# Mutating a nanobody against a Sneathia PTS EIIA protein

The target was the PTS EIIA type-1 domain-containing protein from Sneathia.

Target sequence: MGFFDLFKKKETNTKKVLIAPITGDVVPLDTVKDETFASKMLGDGVAIEPKESGVMLAPMDGVVDITPTLHAFTLESSDGVSILVHLGVDTVKLNGKGFEQLVESGTKVKAGDGIIKYDLAFLKENAPSVTSPVIVLESDEYKNIQKYEGQSVHAGQEKIIEIEK

Starting nanobody, numbered sequentially along the chain: QVQLVESGGGLVQAGGSLRLSCAASGFTISAVFMGWYRQAPGKEREFVAAISRSGGNTYYADSVKGRFTISRDNAKNTVYLQMNSLKPEDTAVYYCAVFEDEFSLGESDVEYWGQGTQVTVSS

Folding the sequences together gives this model.
């Protein structure tokens, strides 16, 4: 073992994995009935059709920022990747009804940590859609965004997106 | 009374630059998501750029990425659009916009429009 090997920095992983934040079916982002998401104005990604009430989980490690109306959060990793998890369409108009905040904005979280609890039955009755985008913000800055659509996933378990930086 | 007043438009040569300003009155921009749309003659309005309340996230139409920069100065209650490397196809009326929701950037999601400022890029 050479002397230089003792000072060699650990190689940085250039790929980042996002795990499912919501239990449901992963569908293409362009099926979301909202112009902003379907046209990728915020970035590329997938959407999830939720199957049950639950807790939206962090898809990766990072610092969370939760909207005042609790319908969405962003997450920024230490290496500068930002993502959006947005439950449903027009759910900002519910003013926090159907959602429960579990952590404060500015909290450092790990993949799989609970962020926002949601009541799917309430959301289905009160929102035009429960289809939930998961967006890599400013996705054009990355070499590749691999999307894992057409599968059923369980929150915290399956990979839905892989980002190649 | 809510008002959005755009300024900084005008005639510019292709390859040139302009800086648009949108001064808001009747509300505090720090509480809202703001951006710009544009409309060329005979075309529908199209999204140009948007900026989060904090300024931490910015979004751009593909046609302007790398050339335009949106920014905000909450102390001056003003949003800016720096337009560099202008092309004749950038000729349009530019509208300042307040969006109802932080993540809803469609034309139908605009709560308040400015009156617009003309940008003309000559070849």
């Amino acid at each position: 073992m050479g002397f230089f090997d003792l000072f060699k920095k650990k190689e940085t992983n250039t790929k980042k994995v996002l795990i499912a934040p919501i239990t449901g079916d992963v569908v293409p982002l362009d099926t979301v009935k909202d112009e902003t998401f379907a046209s990728k104005m915020l970035g590329d990604g997938v959407a999830i059709e939720p199957k049950e009430s639950g807790v939206m989980l962090a898809p990766m490690d990072g610092v969370v920022d939760i909207t005042p109306t609790l319908h969405a959060f962003t997450l920024e990793s230490s290496d500068g990747v930002s993502i959006l998890v947005h439950l449903g369409v027009d759910t900002v108009k519910l003013n926090g009804k159907g959602f429960e905040q579990l952590v404060e904005s500015g909290t450092k979280v790990k993949a799989g940590d609970g962020i926002i609890k949601y009541d799917l039955a309430f959301l289905k009755e009160n929102a035009p859609s429960v289809t939930s985008p998961v967006i890599v913000l400013e996705s054009d800055e990355y070499k590749n965004i691999q999307k894992y659509e057409g599968q059923s996933v369980h929150a915290g378990q399956e990979k839905i997106i892989e980002i190649e930086k | 009374q809510v008002q959005l007043v755009e300024s900084g438009g005008g005639l510019v040569q292709a390859g040139g630059s302009l800086r648009l300003s949108c001064a808001a009155s009747g509300f505090t921009i720090s509480a809202v998501f703001m951006g710009w749309y544009r409309q060329a003659p005979g075309k529908e309005r199209e999204f140009v750029a948007a900026i989060s309340r904090s300024g931490g996230n910015t979004y751009y139409a593909d046609s302007v990425k790398g050339r335009f920069t949106i920014s905000r100065d909450n102390a001056k209650n003003t949003v800016y659009l720096q337009m560099n490397s202008l092309k004749p196809e950038d000729t349009a009326v530019y509208y300042c916009a307040v969006f109802e929701d932080e993540f809803s950037l469609g034309e139908s999601d605009v709560e308040y429009w400015g009156q617009g400022t003309q940008v003309t890029v000559s070849s």

All structures, and every gain, loss or retention of binding, were computed rather than measured.

## CDR3 and CDR2 near target Leu42 and His86

The first variant changed binder phenylalanine 103 to threonine and serine 104 to arginine, both in CDR3. Phe103 had rested against target Leu42, Thr74, Leu84 and His86, while Ser104 had grazed target Asp34 and Thr36. The variant was predicted to bind far more weakly, and the starting design remained the template. No reliable pose emerged, but threonine may have been too small for this largely nonpolar surface, or arginine too bulky beside it.

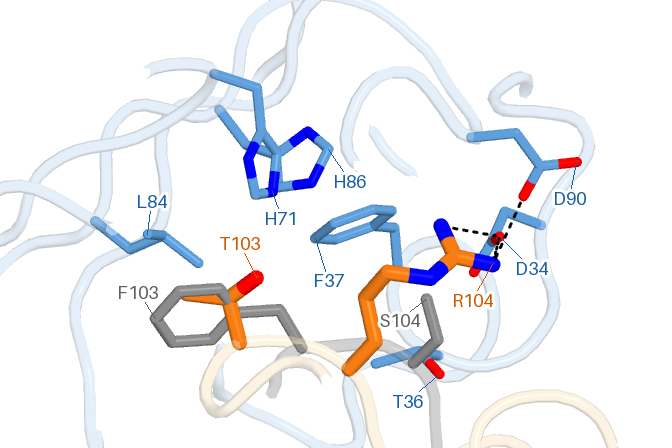
Phenylalanine 103 to threonine and serine 104 to arginine, with old side chains gray, new ones orange and target residues, including Asp34, Leu84 and His86, blue. The close-ups each come from a single predicted structure, whose polar contacts are dashed; a bond that most other predictions lack is treated as absent in the text.

Next, tyrosine 59 to isoleucine in CDR2 accompanied phenylalanine 103 to leucine. Both rings had touched target Leu42. The modelled interaction became much weaker, with no dependable placement of the nanobody. Hydrophobicity alone was apparently insufficient at one or both positions.

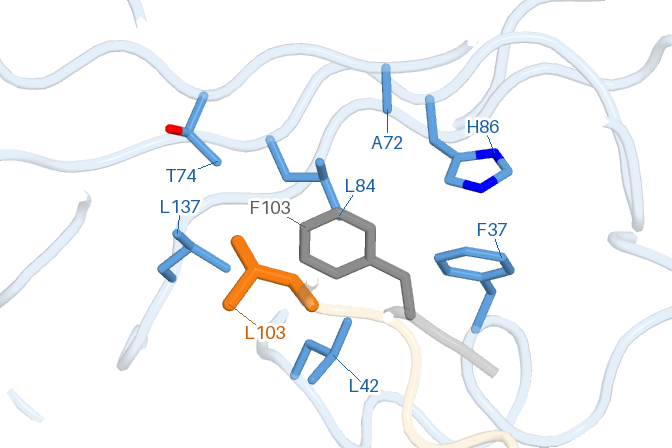
Phenylalanine 103 to leucine among target Leu42, Thr74, Leu84 and His86.

The third variant changed asparagine 57 to glutamine in CDR2 and glutamate 100 to leucine in CDR3. Asn57 had brushed target Leu137, and Glu100 had formed a salt bridge with target Lys93. Predicted binding was essentially unchanged, so the template stayed. Gln57 made only marginal contacts and Leu100 lay against Lys93, while binder Asp101 gained hydrogen bonds to target His71 and His86. The new contacts may have offset the lost charge pair.

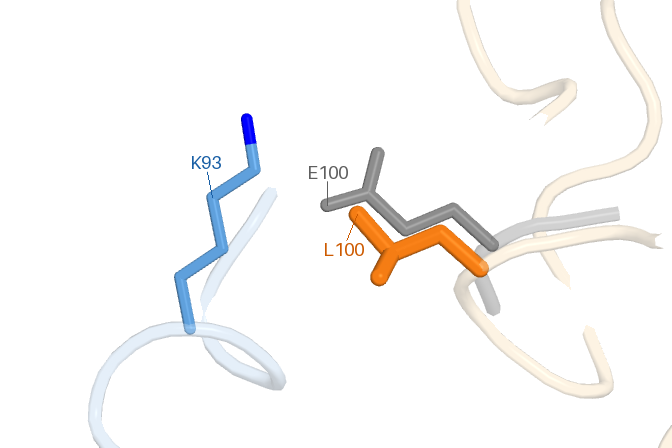
Glutamate 100 to leucine beside target Lys93.

Aspartate 101 to glycine and phenylalanine 103 to glutamate altered residues that had touched target Val92 and the Leu84 patch, respectively. By the model, this variant was far less likely to bind. Its pose was uncertain, although a charge on a nonpolar surface and a more flexible loop were both plausible costs.

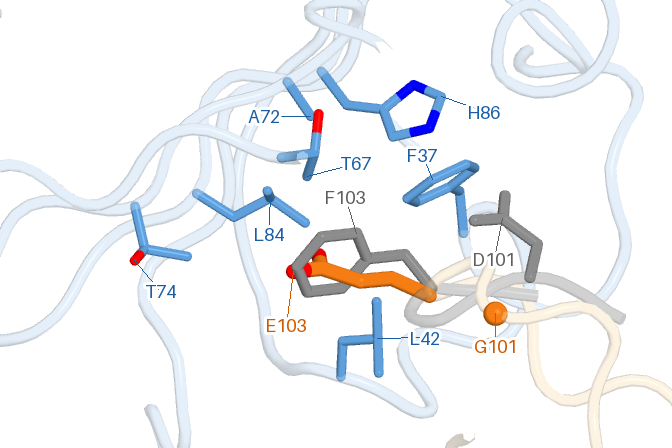
Aspartate 101 to glycine and phenylalanine 103 to glutamate, laid onto the template's pose near target Leu42, Leu84 and His86.

## CDR3 along target Asp34, Asp90 and Lys93

Glutamate 100 to leucine was then paired with aspartate 109 to asparagine. Glu100 had bridged to target Lys93, whereas Asp109 had sat near the like charge of target Asp34. The pair was predicted to stabilize the complex, and this variant became the template. Leu100 leaned on Lys93, Asn109 made light contacts, and binder Asp101 again bonded to both target histidines, although binder Lys65 lost its salt bridge to target Asp140. Because Leu100 had brought no net gain alongside Gln57, relief of repulsion at position 109 was the likelier explanation.

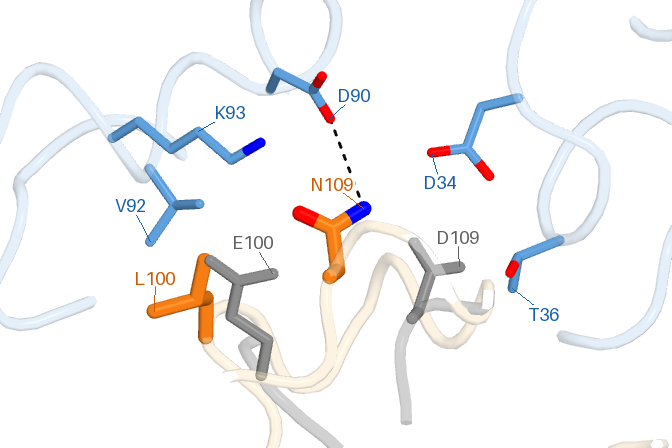
Glutamate 100 to leucine and aspartate 109 to asparagine near target Asp34, Asp90 and Lys93.

The following variant changed arginine 53 to histidine in CDR2 and asparagine 109 to tyrosine. Arg53 had lain against target Pro68, and Asn109 had skimmed target Asp34, Asp90, Val92 and Lys93. The modelled interaction weakened. Tyr109 hydrogen-bonded to both aspartates, but His53 had no steady partner and binder Phe103 lost contact with target Phe37. Lost packing may have outweighed the added bonds.

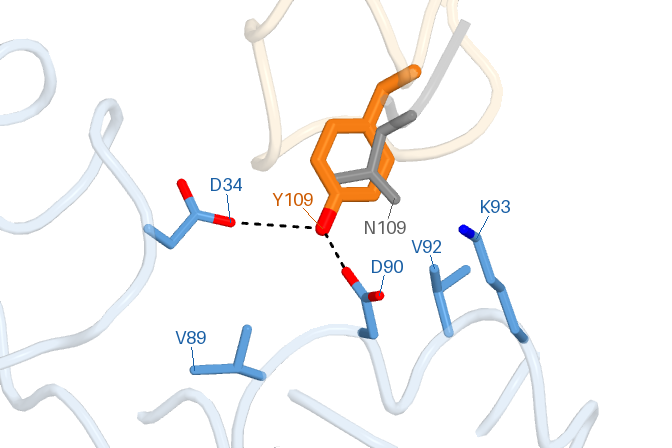
Asparagine 109 to tyrosine near target Asp34 and Asp90.

Three CDR3 mutations came together: leucine 100 to isoleucine, phenylalanine 103 to tyrosine and asparagine 109 to alanine. Leu100 had touched target Lys93, Phe103 had nestled in the broad patch around target Leu84, and Asn109 had made only glancing contacts. Weaker binding was predicted. Ile100 shifted to target Val92, Ala109 made no lasting contact, and Tyr103 kept target Thr67, Thr74 and Leu84 but lost Phe37, Leu42, Ala72 and His86. The added hydroxyl may have displaced the ring, though its effect was not isolated.

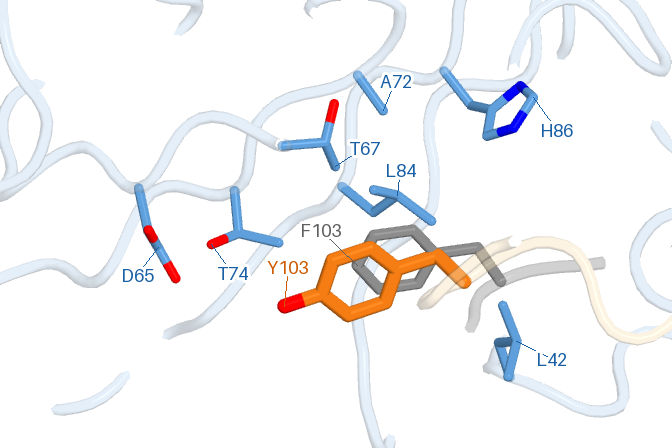
Phenylalanine 103 to tyrosine near target Thr67, Thr74 and Leu84.

## The surface around target Met41 and Leu42

Tyrosine 59 to phenylalanine was combined with phenylalanine 103 to leucine, again altering both rings on target Leu42. These mutations were predicted to destabilize the complex severely, and no trustworthy pose remained. Since position 59 stayed aromatic this time, suspicion fell mainly on Leu103.

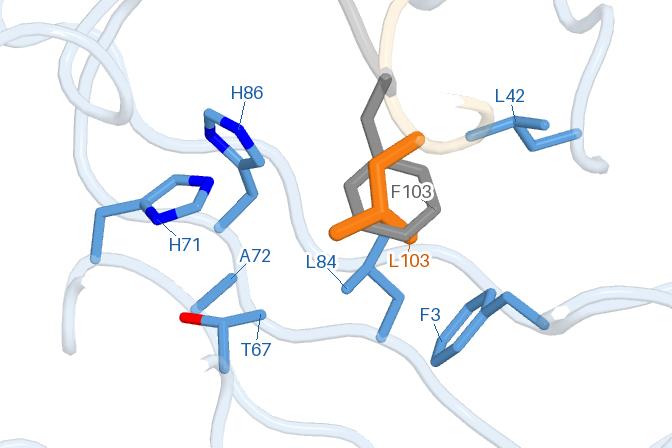
Phenylalanine 103 to leucine near target Leu42, Thr67 and His86.

Glycine 55 to valine in CDR2 came with leucine 105 to phenylalanine in CDR3. Gly55 had lacked a steady contact, while Leu105 had held target Thr36 through packing and a backbone hydrogen bond. Predicted to bind more tightly, this variant became the template. Phe105 retained those contacts and reached target Met41 and Leu42, whose nonpolar side chains suit an aromatic ring. That coverage probably helped, although Val55, also without a steady contact, could have acted indirectly.

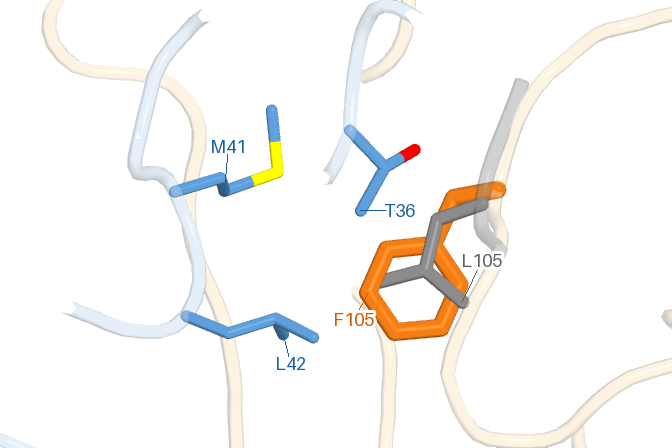
Leucine 105 to phenylalanine beside target Thr36, Met41 and Leu42.

## CDR3 around target His71, His86 and Val92

The next mutations were aspartate 101 to methionine and asparagine 109 to alanine. Asp101 had hydrogen-bonded to target His71 and His86 and touched Val92, and Asn109 had by now bonded to target Asp90. The modelled interaction grew far weaker. The pose was unresolved, but neither new side chain could be expected to reproduce those hydrogen bonds.

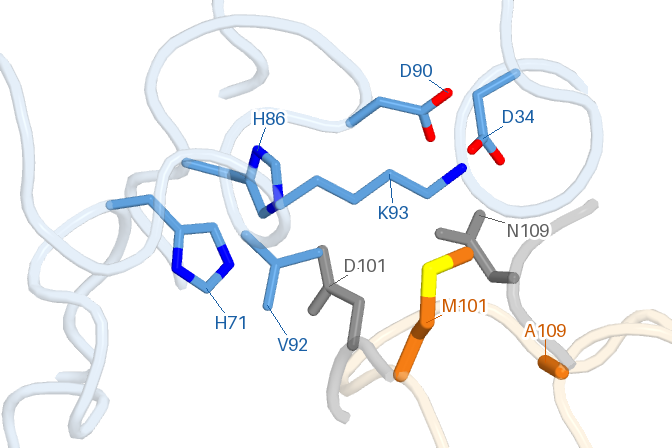
Aspartate 101 to methionine and asparagine 109 to alanine near target His71, His86 and Asp90.

Phenylalanine 33 to asparagine in CDR1 accompanied the reversion of leucine 100 to glutamate. Phe33 had made no consistent contact, and Leu100 had rested on target Lys93. The model rated this variant more likely to bind, and both mutations were carried forward. Glu100 regained the salt bridge and touched target Val92, while Asn33 stayed off the target and binder Asn109 lost its bond to target Asp90. The charge pair may have helped, but the earlier exchanges at position 100 left an indirect effect of Asn33 equally plausible.

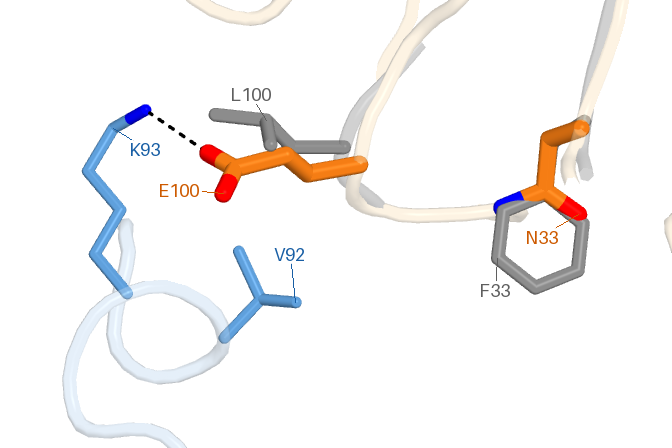
Leucine 100 to glutamate and phenylalanine 33 to asparagine, with target Val92 and Lys93.

Another variant changed aspartate 101 to alanine, phenylalanine 103 to tryptophan and serine 104 to arginine. The old residues had, respectively, bonded to the target histidines, covered the target's Leu84 patch and bonded to target Asp34. Much weaker binding was predicted, without a credible pose. Lost hydrogen bonds and crowding by larger side chains could both have contributed.

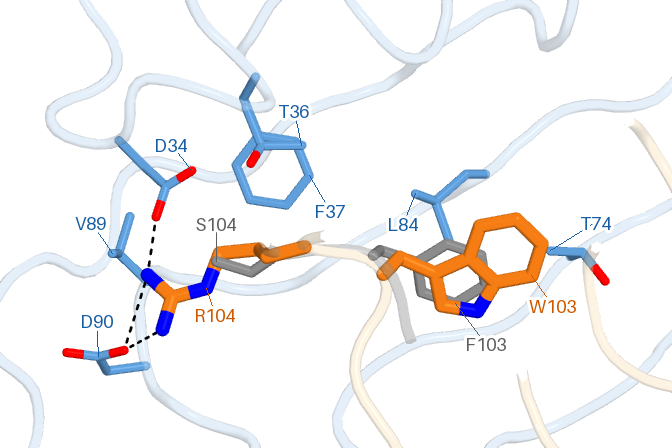
Phenylalanine 103 to tryptophan and serine 104 to arginine near target Asp34, Phe37 and Leu84.

Glutamate 100 to threonine was tried with serine 108 to aspartate. Glu100 had engaged target Val92 and Lys93, and Ser108 had just reached that lysine. The pair was predicted to destabilize the complex. Thr100 only grazed Val92 and Asp108 scarcely met Lys93, suggesting that the relocated charge could not replace the lost salt bridge and packing.

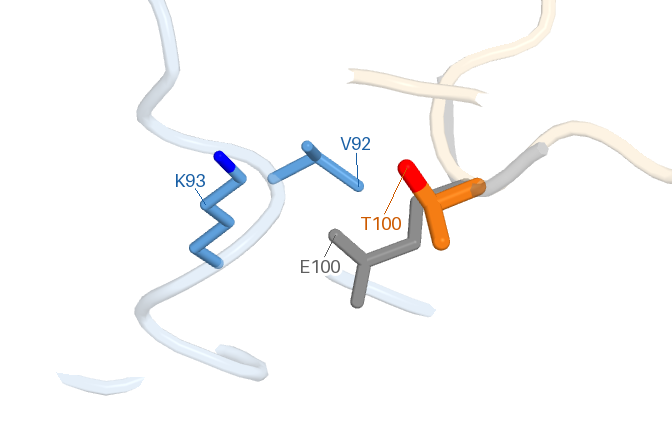
Glutamate 100 to threonine beside target Val92 and Lys93.

Aspartate 101 to tyrosine and serine 108 to glutamine replaced the partner of the target histidines and a faint contact with target Lys93. Binding became far less likely, by the model. No pose could be trusted, but a bulky ring probably fitted poorly where a compact carboxylate had accepted hydrogen bonds.

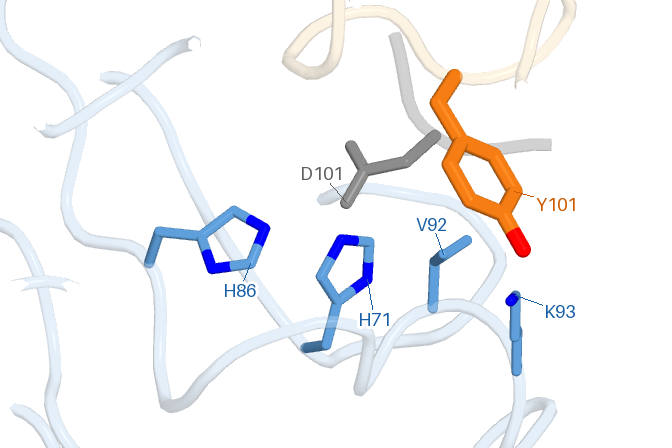
Aspartate 101 to tyrosine near target His71, His86 and Val92.

A further CDR3 variant changed phenylalanine 99 to isoleucine, glutamate 100 to leucine and glycine 106 to serine. Phe99 had lacked a steady contact, Glu100 had engaged target Val92 and Lys93, and Gly106 had brushed target Thr36. The modelled interaction strengthened, and all three mutations were kept. Ile99 stayed off the target, Leu100 rested on Val92, and Ser106 lightly touched target Asp34 and Thr36. Binder Ser104 gained contact with target Phe37 and binder Ser108 bonded to target Asp90, while binder Phe103 traded target Phe37, Ala72 and His86 for Thr67. The loop may have settled differently, but the contacts singled out no mutation.

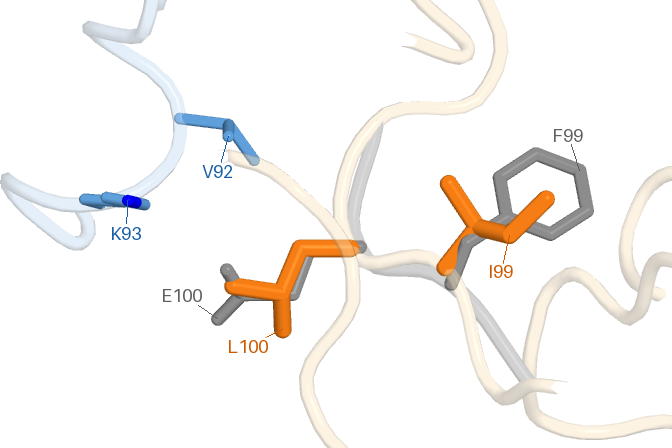
Glutamate 100 to leucine and phenylalanine 99 to isoleucine, with target Val92 and Lys93.

## The whole interface

This last variant was the best overall and was predicted to bind far more tightly than the start, with a confidently modelled interface. It carried Asn33, Val55, Ile99, Leu100, Phe105, Ser106 and Asn109.

Final sequence: QVQLVESGGGLVQAGGSLRLSCAASGFTISAVNMGWYRQAPGKEREFVAAISRSVGNTYYADSVKGRFTISRDNAKNTVYLQMNSLKPEDTAVYYCAVILDEFSFSESNVEYWGQGTQVTVSS

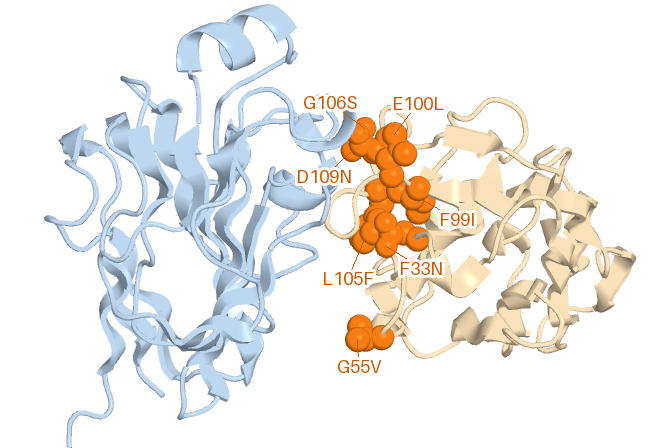
The final complex, with the target pale blue, the binder pale orange and side chains differing from the start as orange spheres.

The predictions favored a binder anchored by CDR3, with Phe103 on the patch around target Leu42, Thr74 and Leu84, and Asp101 bonded to target His71 and His86. Every variant replacing either fared worse, although always alongside other mutations. They also favored an aromatic residue at binder position 105 near target Thr36 and Met41, a neutral amide at 109 near target Asp34 and Asp90, and leucine or glutamate at 100 reaching target Val92 or Lys93. Small polar serines at 104 and 108 supplied hydrogen bonds, while binder Phe47, Arg53 and Tyr59 rested on target Met41, Pro68 and Leu42, respectively. The changes to avoid, by the model, were resizing or polarizing residue 103, removing the carboxylate at 101, and probably placing a negative charge at 109 or a beta-branched side chain at 100.